Designing a minibinder against a Planctomycetota restriction endonuclease

The target is a restriction endonuclease from Planctomycetota: MTIRTNHYEAAFEAYLRQLQTPYVAVDESRRSLTPEGSIKNVDFIVSPSGSEMSWLVDVKGRQFPSGRKNRYWKNWATIDDLQAMAQWELLFGPQFRGLFVFAYCVTGDMAPLPHDFLFPFKGEIYAFVGVRIDLYAAWARRISPKWRTIAMPTTAFRQLAQPLKLFLETQIVSGGDFDRRRATEMAPLY

The starting binder has 64 residues: SIFRFRLLKKLLKAKKNIEKMLDKVKKSDDDDDDDSDELVKQFEQYIEIVENIIYDFLVSVISQ

Co-folded model of the target and the binder:
């Protein structure tokens, strides 16, 4: 049993359990710290049934909506997050791919995904959106040098990110290509 | 379930891949080079992290 103080990660884990998706919740108390710096670990390893691919997952909690009156999709990460995930992809080998999962807690009238993709959990509503690390790295731009933060442009994020459920349903075992058929069938985010 | 067993096999394979990388680093480390020693330490830490992940997975399976 894993006790989570981060409600975004708790909701993500509950979502995986509801879908009966095999996973490992990585124990944060075992994050390695050294005098030279900390080795950043993944949050979850997710292995969708019927697929030879597994996801190395870093969960990023965000409130939705964000910004003034527009539906800005907060998708920022740190350069260190991206670098750590890319390193773990290389270490784990070709059956593993890195995935940023943005766990949106819906706080307003509008939801970021259609109703069928929303997940009620402990009195809140969550929507989970995923982006492969290679796509995020290709589109990310620096937004704060001081805090070492990056983000995808909003238009690119809304076109390339997908509801998490789609990453859990269809898998292709290939050396470097995330399902070309799936890319042409992506549903736009609202 | 069978899907949990498949995940375990993938994790064990990942551990073996990292161990092979460490062996290559050790074979190329003929000198007392501080950079080479640091690289060995990093791979040893990666292996420990993966071992802890495998342990946590096994505990979670037994506890359910």
């Amino acid at each position: 049993m894993t006790i989570r103080t981060n409600h975004y990660e708790a909701a993500f884990e509950a979502y995986l359990r509801q879908l009966q998706t095999p996973y490992v919740a990585v124990d944060e108390s075992r994050r390695s710290l050294t005098p030279e710096g900390s080795i950043k670990n993944v949050d979850f390893i997710v292995s969708p049934s019927g697929s030879e691919m597994s996801w190395l997952v870093d969960v990023k909690g965000r409130q939705f909506p964000s910004g003034r009156k527009n539906r800005y999709w907060k998708n920022w990460a740190t350069i260190d997050d991206l670098q750590a995930m890319a390193q773990w992809e290389l270490l784990f080998g070709p059956q593993f791919r890195g995935l940023f999962v943005f766990a949106y807690c819906v706080t307003g009238d509008m939801a970021p995904l259609p109703h069928d993709f929303l997940f009620p959990f402990k009195g809140e509503i969550y929507a989970f959106v995923g982006v492969r690390i290679d796509l995020y790295a290709a589109w990310a731009r620096r937004i704060s040098p001081k805090w070492r933060t990056i983000a995808m442009p909003t238009t690119a994020f809304r076109q390339l990110a997908q509801p998490l459920k789609l990453f859990l349903e269809t898998q292709i075992v290939s050396g470097g290509d995330f399902d070309r058929r799936r890319a042409t069938e992506m549903a736009p985010l609202y | 379930s069978i899907f949990r067993f498949r995940l375990l096999k993938k994790l064990l394979k990942a551990k073996k891949n990292i161990e092979k990388m460490l062996d290559k680093v050790k074979k190329s480390d003929d000198d007392d080079d501080d950079d080479s020693d640091e690289l060995v330490k990093q791979f040893e830490q990666y292996i420990e992290i993966v071992e802890n992940i495998i342990y946590d997975f096994l505990v979670s399976v037994i506890s359910q």

The target site combines nonpolar side chains from strands (Val24, Ile45, Phe96), a helix (Trp88, Leu91, Phe92) and loops (Val26, Ile39) with polar ones, including Asp27, Arg30 and the serine-rich stretch from Ser47 to Ser54. The binder faces it with two helices. All structures and binding outcomes here are computational predictions, made in silico rather than measured. Each trial makes replacements in the parent, the best design so far, and is compared with it.

What does Q45K/D56K do, given that binder Gln45 touches target Ile39, and binder Asp56 forms a salt bridge with target Arg30 while lying near target Asp27? The pair ranks worse and is dropped. Lys45 meets target Thr34 and Ile39, and Lys56 bridges to Asp27 instead of Arg30. The original bridge may be the more valuable, though either replacement could be responsible.

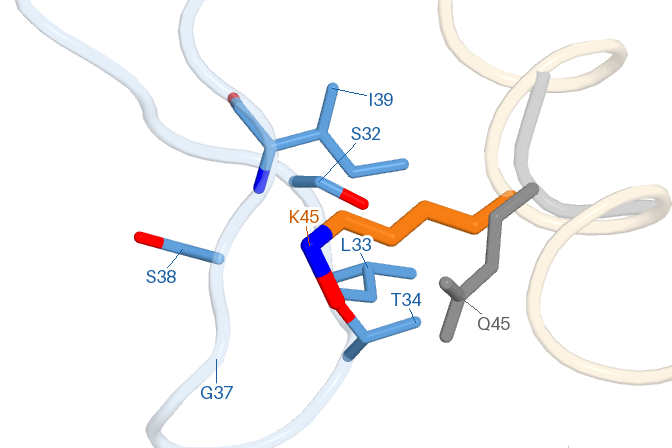
Q45K near target Thr34 and Ile39, with the old side chain gray, the new one orange and target residues blue. Only one of the repeated predictions is pictured each time, with dashes for its possible hydrogen bonds; the description keeps to bonds found in a majority of the models.

How does F3Y/A14V fare on the first helix, where binder Phe3 rests on target Ser49 and binder Ala14 on target Phe92? It is a predicted loss. Both contacts persist and Val14 adds target Phe96, but binder Lys10 loses hydrogen bonds to target Ser47 and Ser51, and binder Ile18 leaves target Leu91. The branched valine may nudge the helix away, although its effect is not isolated.

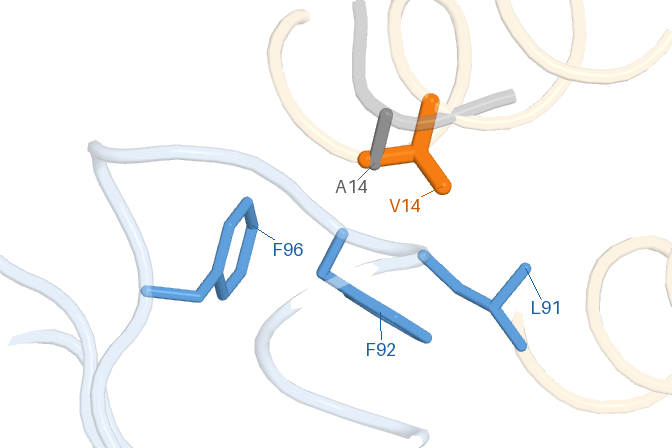
A14V beside target Leu91, Phe92 and Phe96.

Binder Asn52 and Asp56 both engage target Arg30, so what follows from N52Q/D56R? The variant underperforms in silico. Gln52 has no lasting partner, and Arg56 only grazes target Thr2, Ala25 and Asp27. Added packing elsewhere apparently cannot make up for giving up these Arg30 contacts.

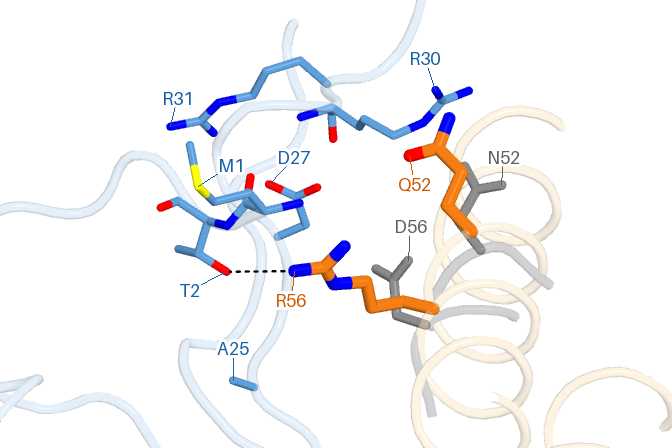
N52Q/D56R near target Asp27, Arg30 and Arg31.

What happens with M21E/Y46M, when binder Met21 touches target Leu91 and binder Tyr46 spans target Ile39, Trp88 and Leu91? The predicted loss is large, and the binder can no longer be placed reliably. A charge beside leucine and the removal of a broad aromatic ring could both harm this nonpolar patch.

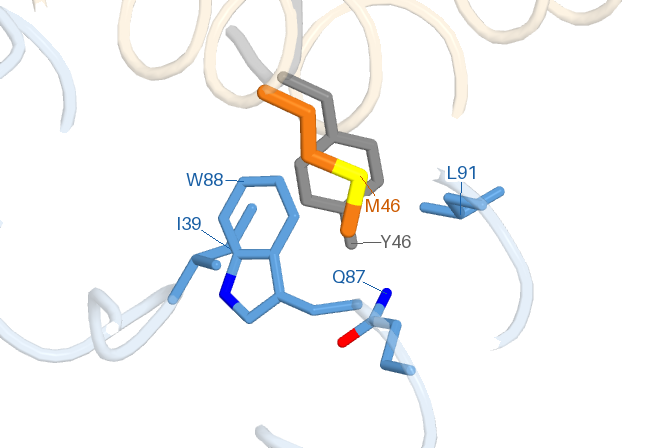
Y46M among target Ile39, Gln87, Trp88 and Leu91.

And M21F/E38V, which changes the same methionine along with binder Glu38, a like-charged neighbor of target Glu36? It is predicted to be neutral, so the parent stays. Phe21 still touches target Leu91, Val38 makes no stable contact, and binder Tyr46 adds target Gln87. Position 21 seems to accept another nonpolar residue, and removing the like charge brings no evident benefit in this pairing.

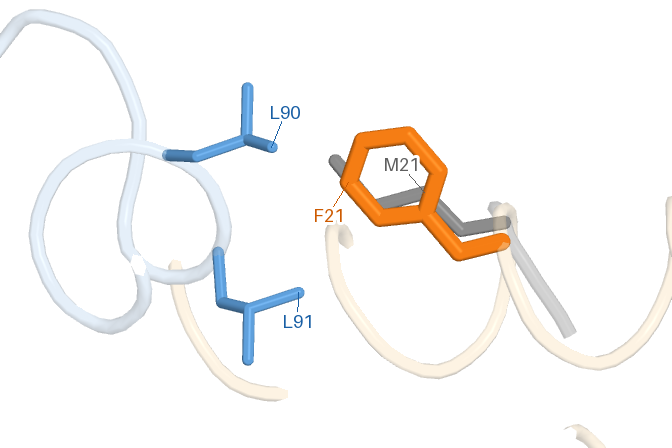
M21F beside target Leu90 and Leu91.

Binder Ile53 lies against target Val26 and Ile45; what is the effect of I53E? It ranks far worse, with no dependable binding geometry. The likely cause is the cost of stripping water from a carboxylate and setting it among hydrocarbon side chains.

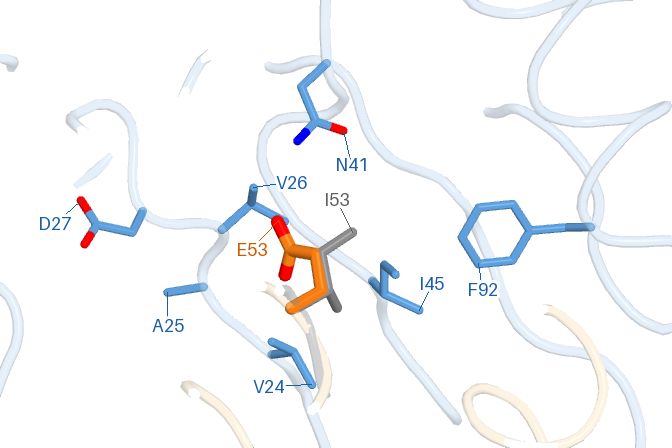
I53E, laid onto the parent's pose, near target Val24, Val26 and Ile45.

What comes of F43W, where binder Phe43 leans on target Leu91? The replacement is expected to reduce affinity. The modelled complex is too uncertain to show new contacts, but the larger indole may not fit where a phenyl ring does.

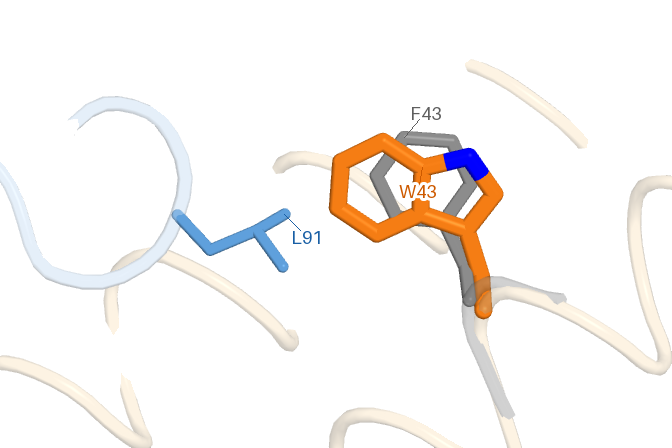
F43W beside target Leu91.

Does K13R matter, given that binder Lys13 just brushes target Gln95? The ranking is about level, and the replacement is not kept. Arg13 brushes the same residue, while binder Asn52 slips off target Arg30. A peripheral position probably accommodates either long cation.

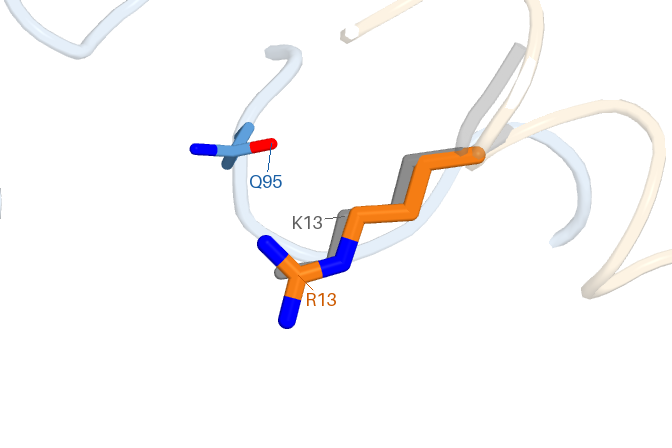
K13R beside target Gln95.

How does N17Q turn out, with binder Asn17 lightly touching target Leu91, Phe92 and Gly93? It is predicted to be deleterious and leaves the binder's placement in doubt. Such faint contacts do not explain the result, though an extra methylene may push the amide out of a close fit.

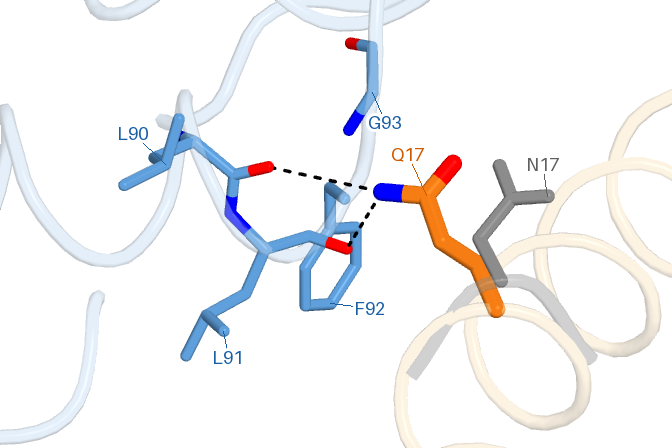
N17Q near target Leu90, Leu91, Phe92 and Gly93.

What does Y46V do at the binder tyrosine that spans target Ile39, Trp88 and Leu91? It ranks worse. Val46 retains Trp88 and Leu91 but misses Ile39, and binder Met21 and Phe43 also lose Leu91. The ring's reach seems to help seat its neighbors, consistent with the earlier variant carrying methionine here.

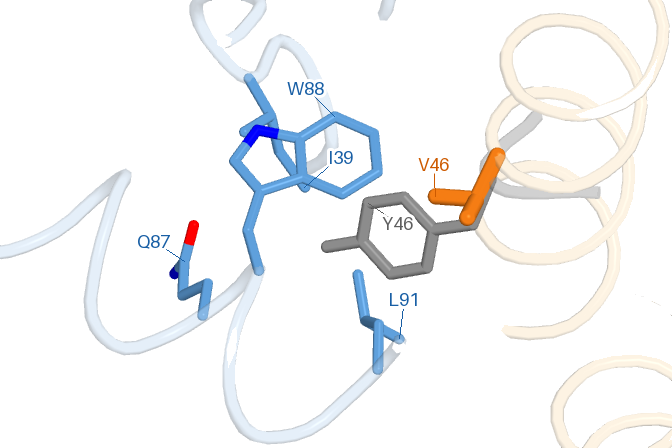
Y46V among target Ile39, Trp88 and Leu91.

Binder Lys10 hydrogen-bonds to target Ser47, Ser54 and the backbone of Ser51 and Glu52, and lies along target Glu52 and Phe96. What should K10I do? It underperforms in silico, yielding no trustworthy arrangement. Isoleucine's side chain cannot donate hydrogen bonds, which probably leaves this polar pocket unsatisfied.

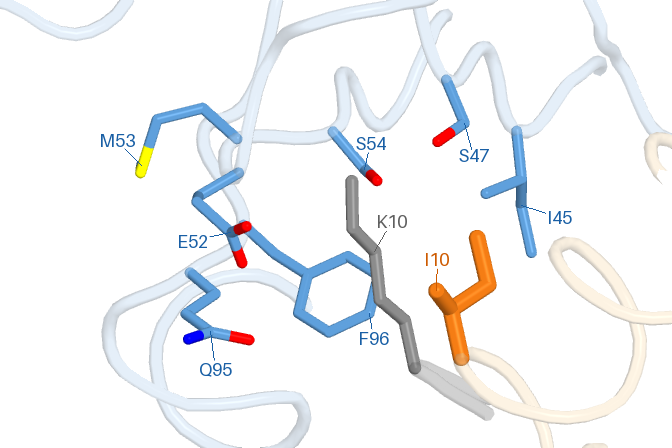
K10I near target Ser47, Glu52, Ser54 and Phe96.

What about L7H, where binder Leu7 sits against target Tyr23 and Ser47? A large predicted loss follows, and the model settles on no clear complex. The polar imidazole may be a poor substitute for leucine's nonpolar surface.

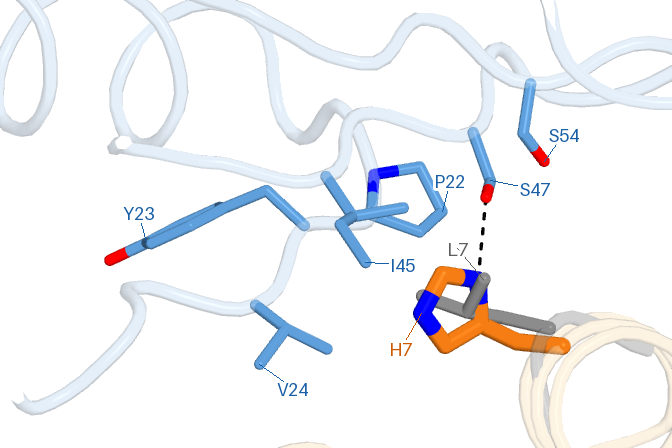
L7H near target Tyr23, Val24, Ile45 and Ser47.

How does I18L/I49F compare, when binder Ile18 touches target Leu91 and binder Ile49 touches target Ile39 and Trp88? It ranks worse, so the starting design remains the parent. With the docking uncertain, neither replacement can be singled out. Both preserve nonpolar character, suggesting that shape matters at one or both positions.

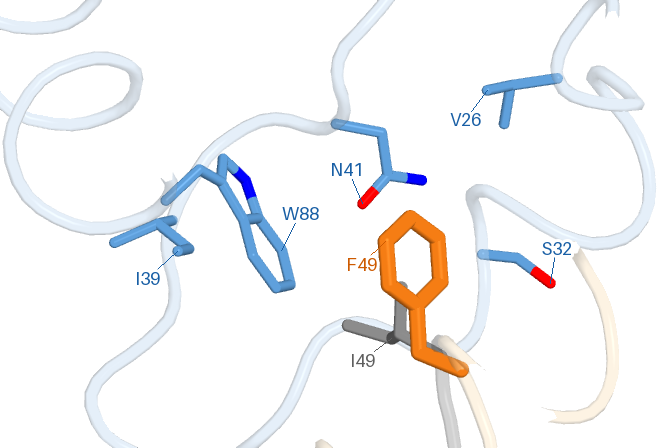
I49F near target Ile39, Asn41 and Trp88.

What does K10R make of the binder lysine's hydrogen bonds to target Ser47, Ser51, Glu52 and Ser54? It is a predicted gain and becomes the parent. Arg10 keeps those bonds and the lysine's packing, and also reaches target Met53 and Gln95. Unlike isoleucine, arginine still donates hydrogen bonds, and its broad guanidinium probably fills the pocket more fully than an amine.

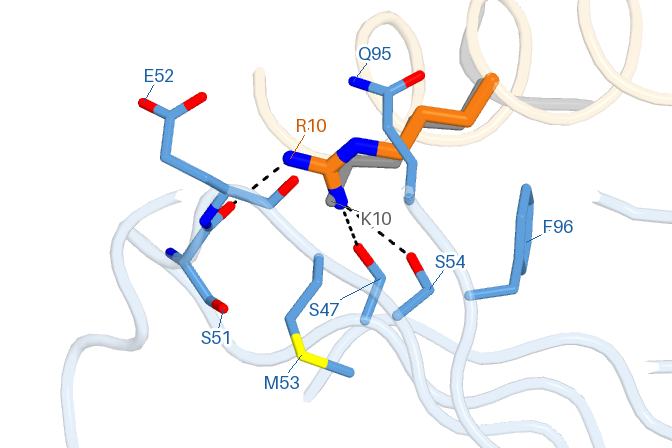
K10R among target Ser47, Met53, Ser54, Gln95 and Phe96.

In this parent, binder Tyr55 only skims target Arg30; what does Y55H change? It is predicted to be neutral and is set aside. His55 skims Arg30 too, while binder Arg10 loses touch with target Met53. Neither ring at position 55 appears to contribute much.

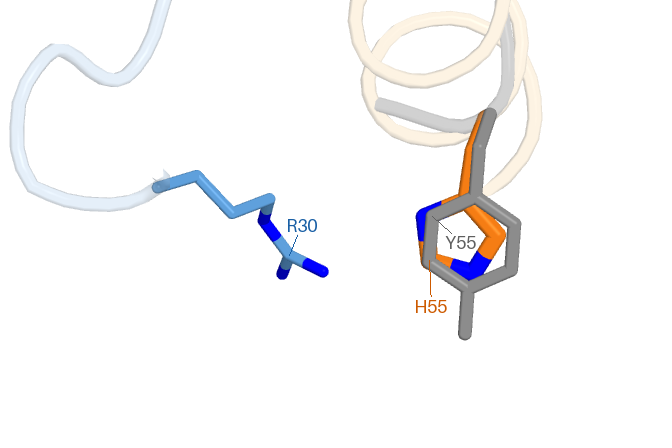
Y55H beside target Arg30.

What results from L7F/A14G, with binder Leu7 against target Tyr23 and Ser47, and binder Ala14 against target Phe92? The pair outperforms the parent in silico, and both replacements are carried forward. Phe7 keeps leucine's partners and adds target Pro22, Val24 and Ile45. Gly14 scarcely meets target Leu91 and Phe92, and binder Val50 gains target Trp88. A nonpolar ring plausibly covers this surface better than leucine or histidine, and glycine may leave room where valine crowded, but their contributions cannot be separated.

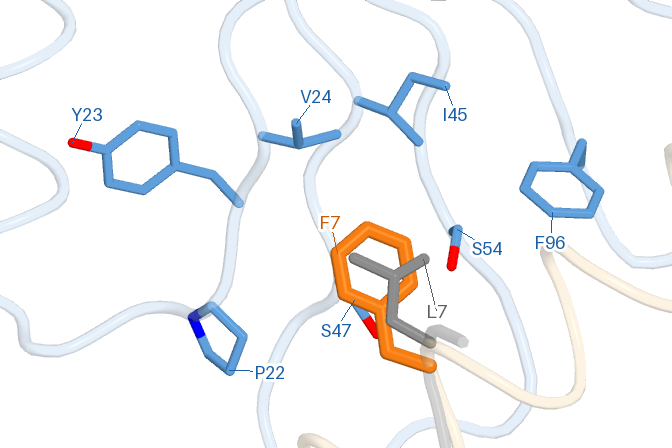
L7F among target Pro22, Tyr23, Val24, Ile45 and Ser47.

Binder Gln42 makes only glancing contact with target Ile39; how does Q42R fare? It ranks better and joins the parent. Arg42 touches Ile39 just as lightly, while binder Asp56 is no longer close to the like charge of target Asp27. An indirect electrostatic benefit is possible, but the local contacts do not explain the gain.

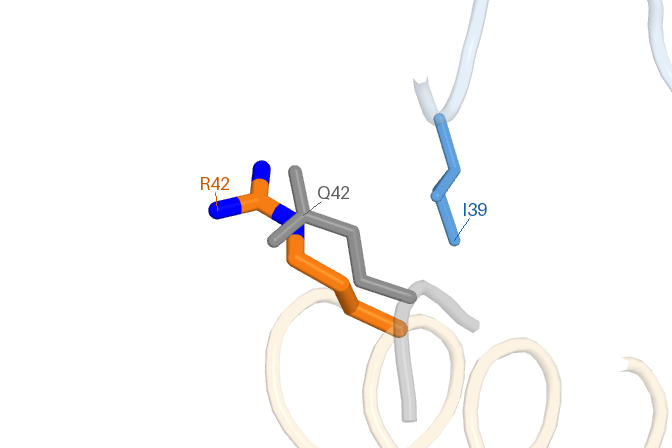
Q42R beside target Ile39.

What is the effect of I53L/F57R, now that binder Ile53 meets target Val24, Val26 and Ile45, and binder Phe57 also covers Val24? It is predicted to be strongly deleterious, gives no reliable complex and is discarded. Altered branching at 53, a charge at 57, or both may disrupt the nonpolar fit.

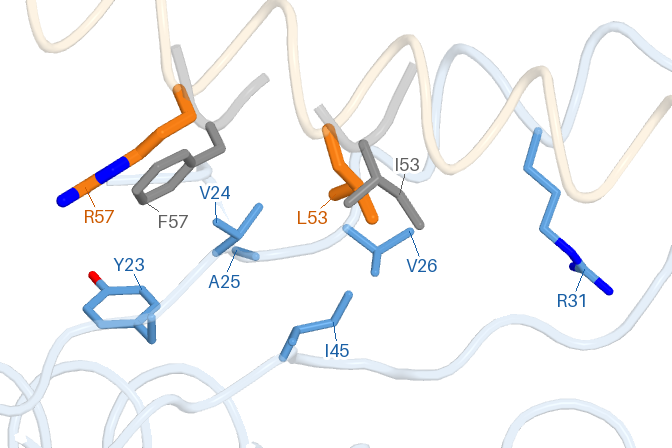
I53L/F57R near target Val24, Val26 and Ile45.

The best design carries L7F/K10R/A14G/Q42R, ranks far better than the start and has a confidently predicted interface: SIFRFRFLKRLLKGKKNIEKMLDKVKKSDDDDDDDSDELVKRFEQYIEIVENIIYDFLVSVISQ

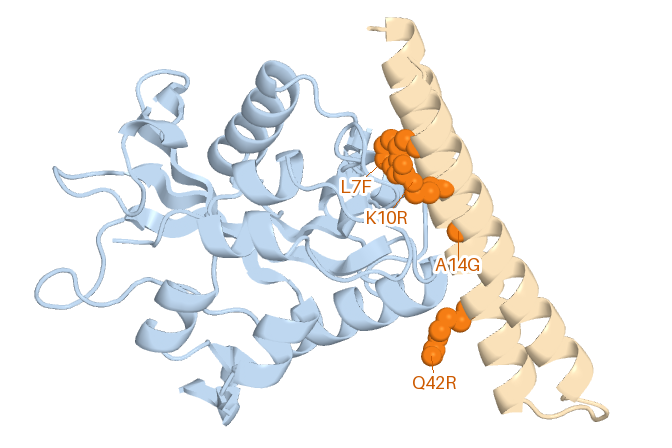
The final complex, with the target pale blue, the binder pale orange and side chains that differ from the start as orange spheres.

On the binder's first helix, the predictions favor a long hydrogen-bond donor at position 10, arginine over lysine, for the target's Ser47 to Ser54 stretch. They favor a nonpolar aromatic at 7, covering target Pro22 to Val24 and Ile45, together with glycine at 14. The short amide of binder Asn17, which in the final model hydrogen-bonds to the backbone of target Leu90 and Leu91, is preferred to glutamine.

On the second helix, they favor keeping binder Phe43, Tyr46 and Ile49 over the patch formed by target Ile39, Trp88 and Leu91, and binder Ile53 and Phe57 over the patch around target Val24. Binder Asp56 seems worth keeping opposite target Arg30, and arginine is preferred at 42 for unclear reasons. Binder positions 13, 21, 38 and 55 show some tolerance. The changes to avoid are polar or charged residues at nonpolar contacts such as 7 and 53, loss of the donor at 10, a smaller residue at 46, a larger ring at 43 and, on the evidence of paired replacements, more bulk at 14 or a positive charge at 56.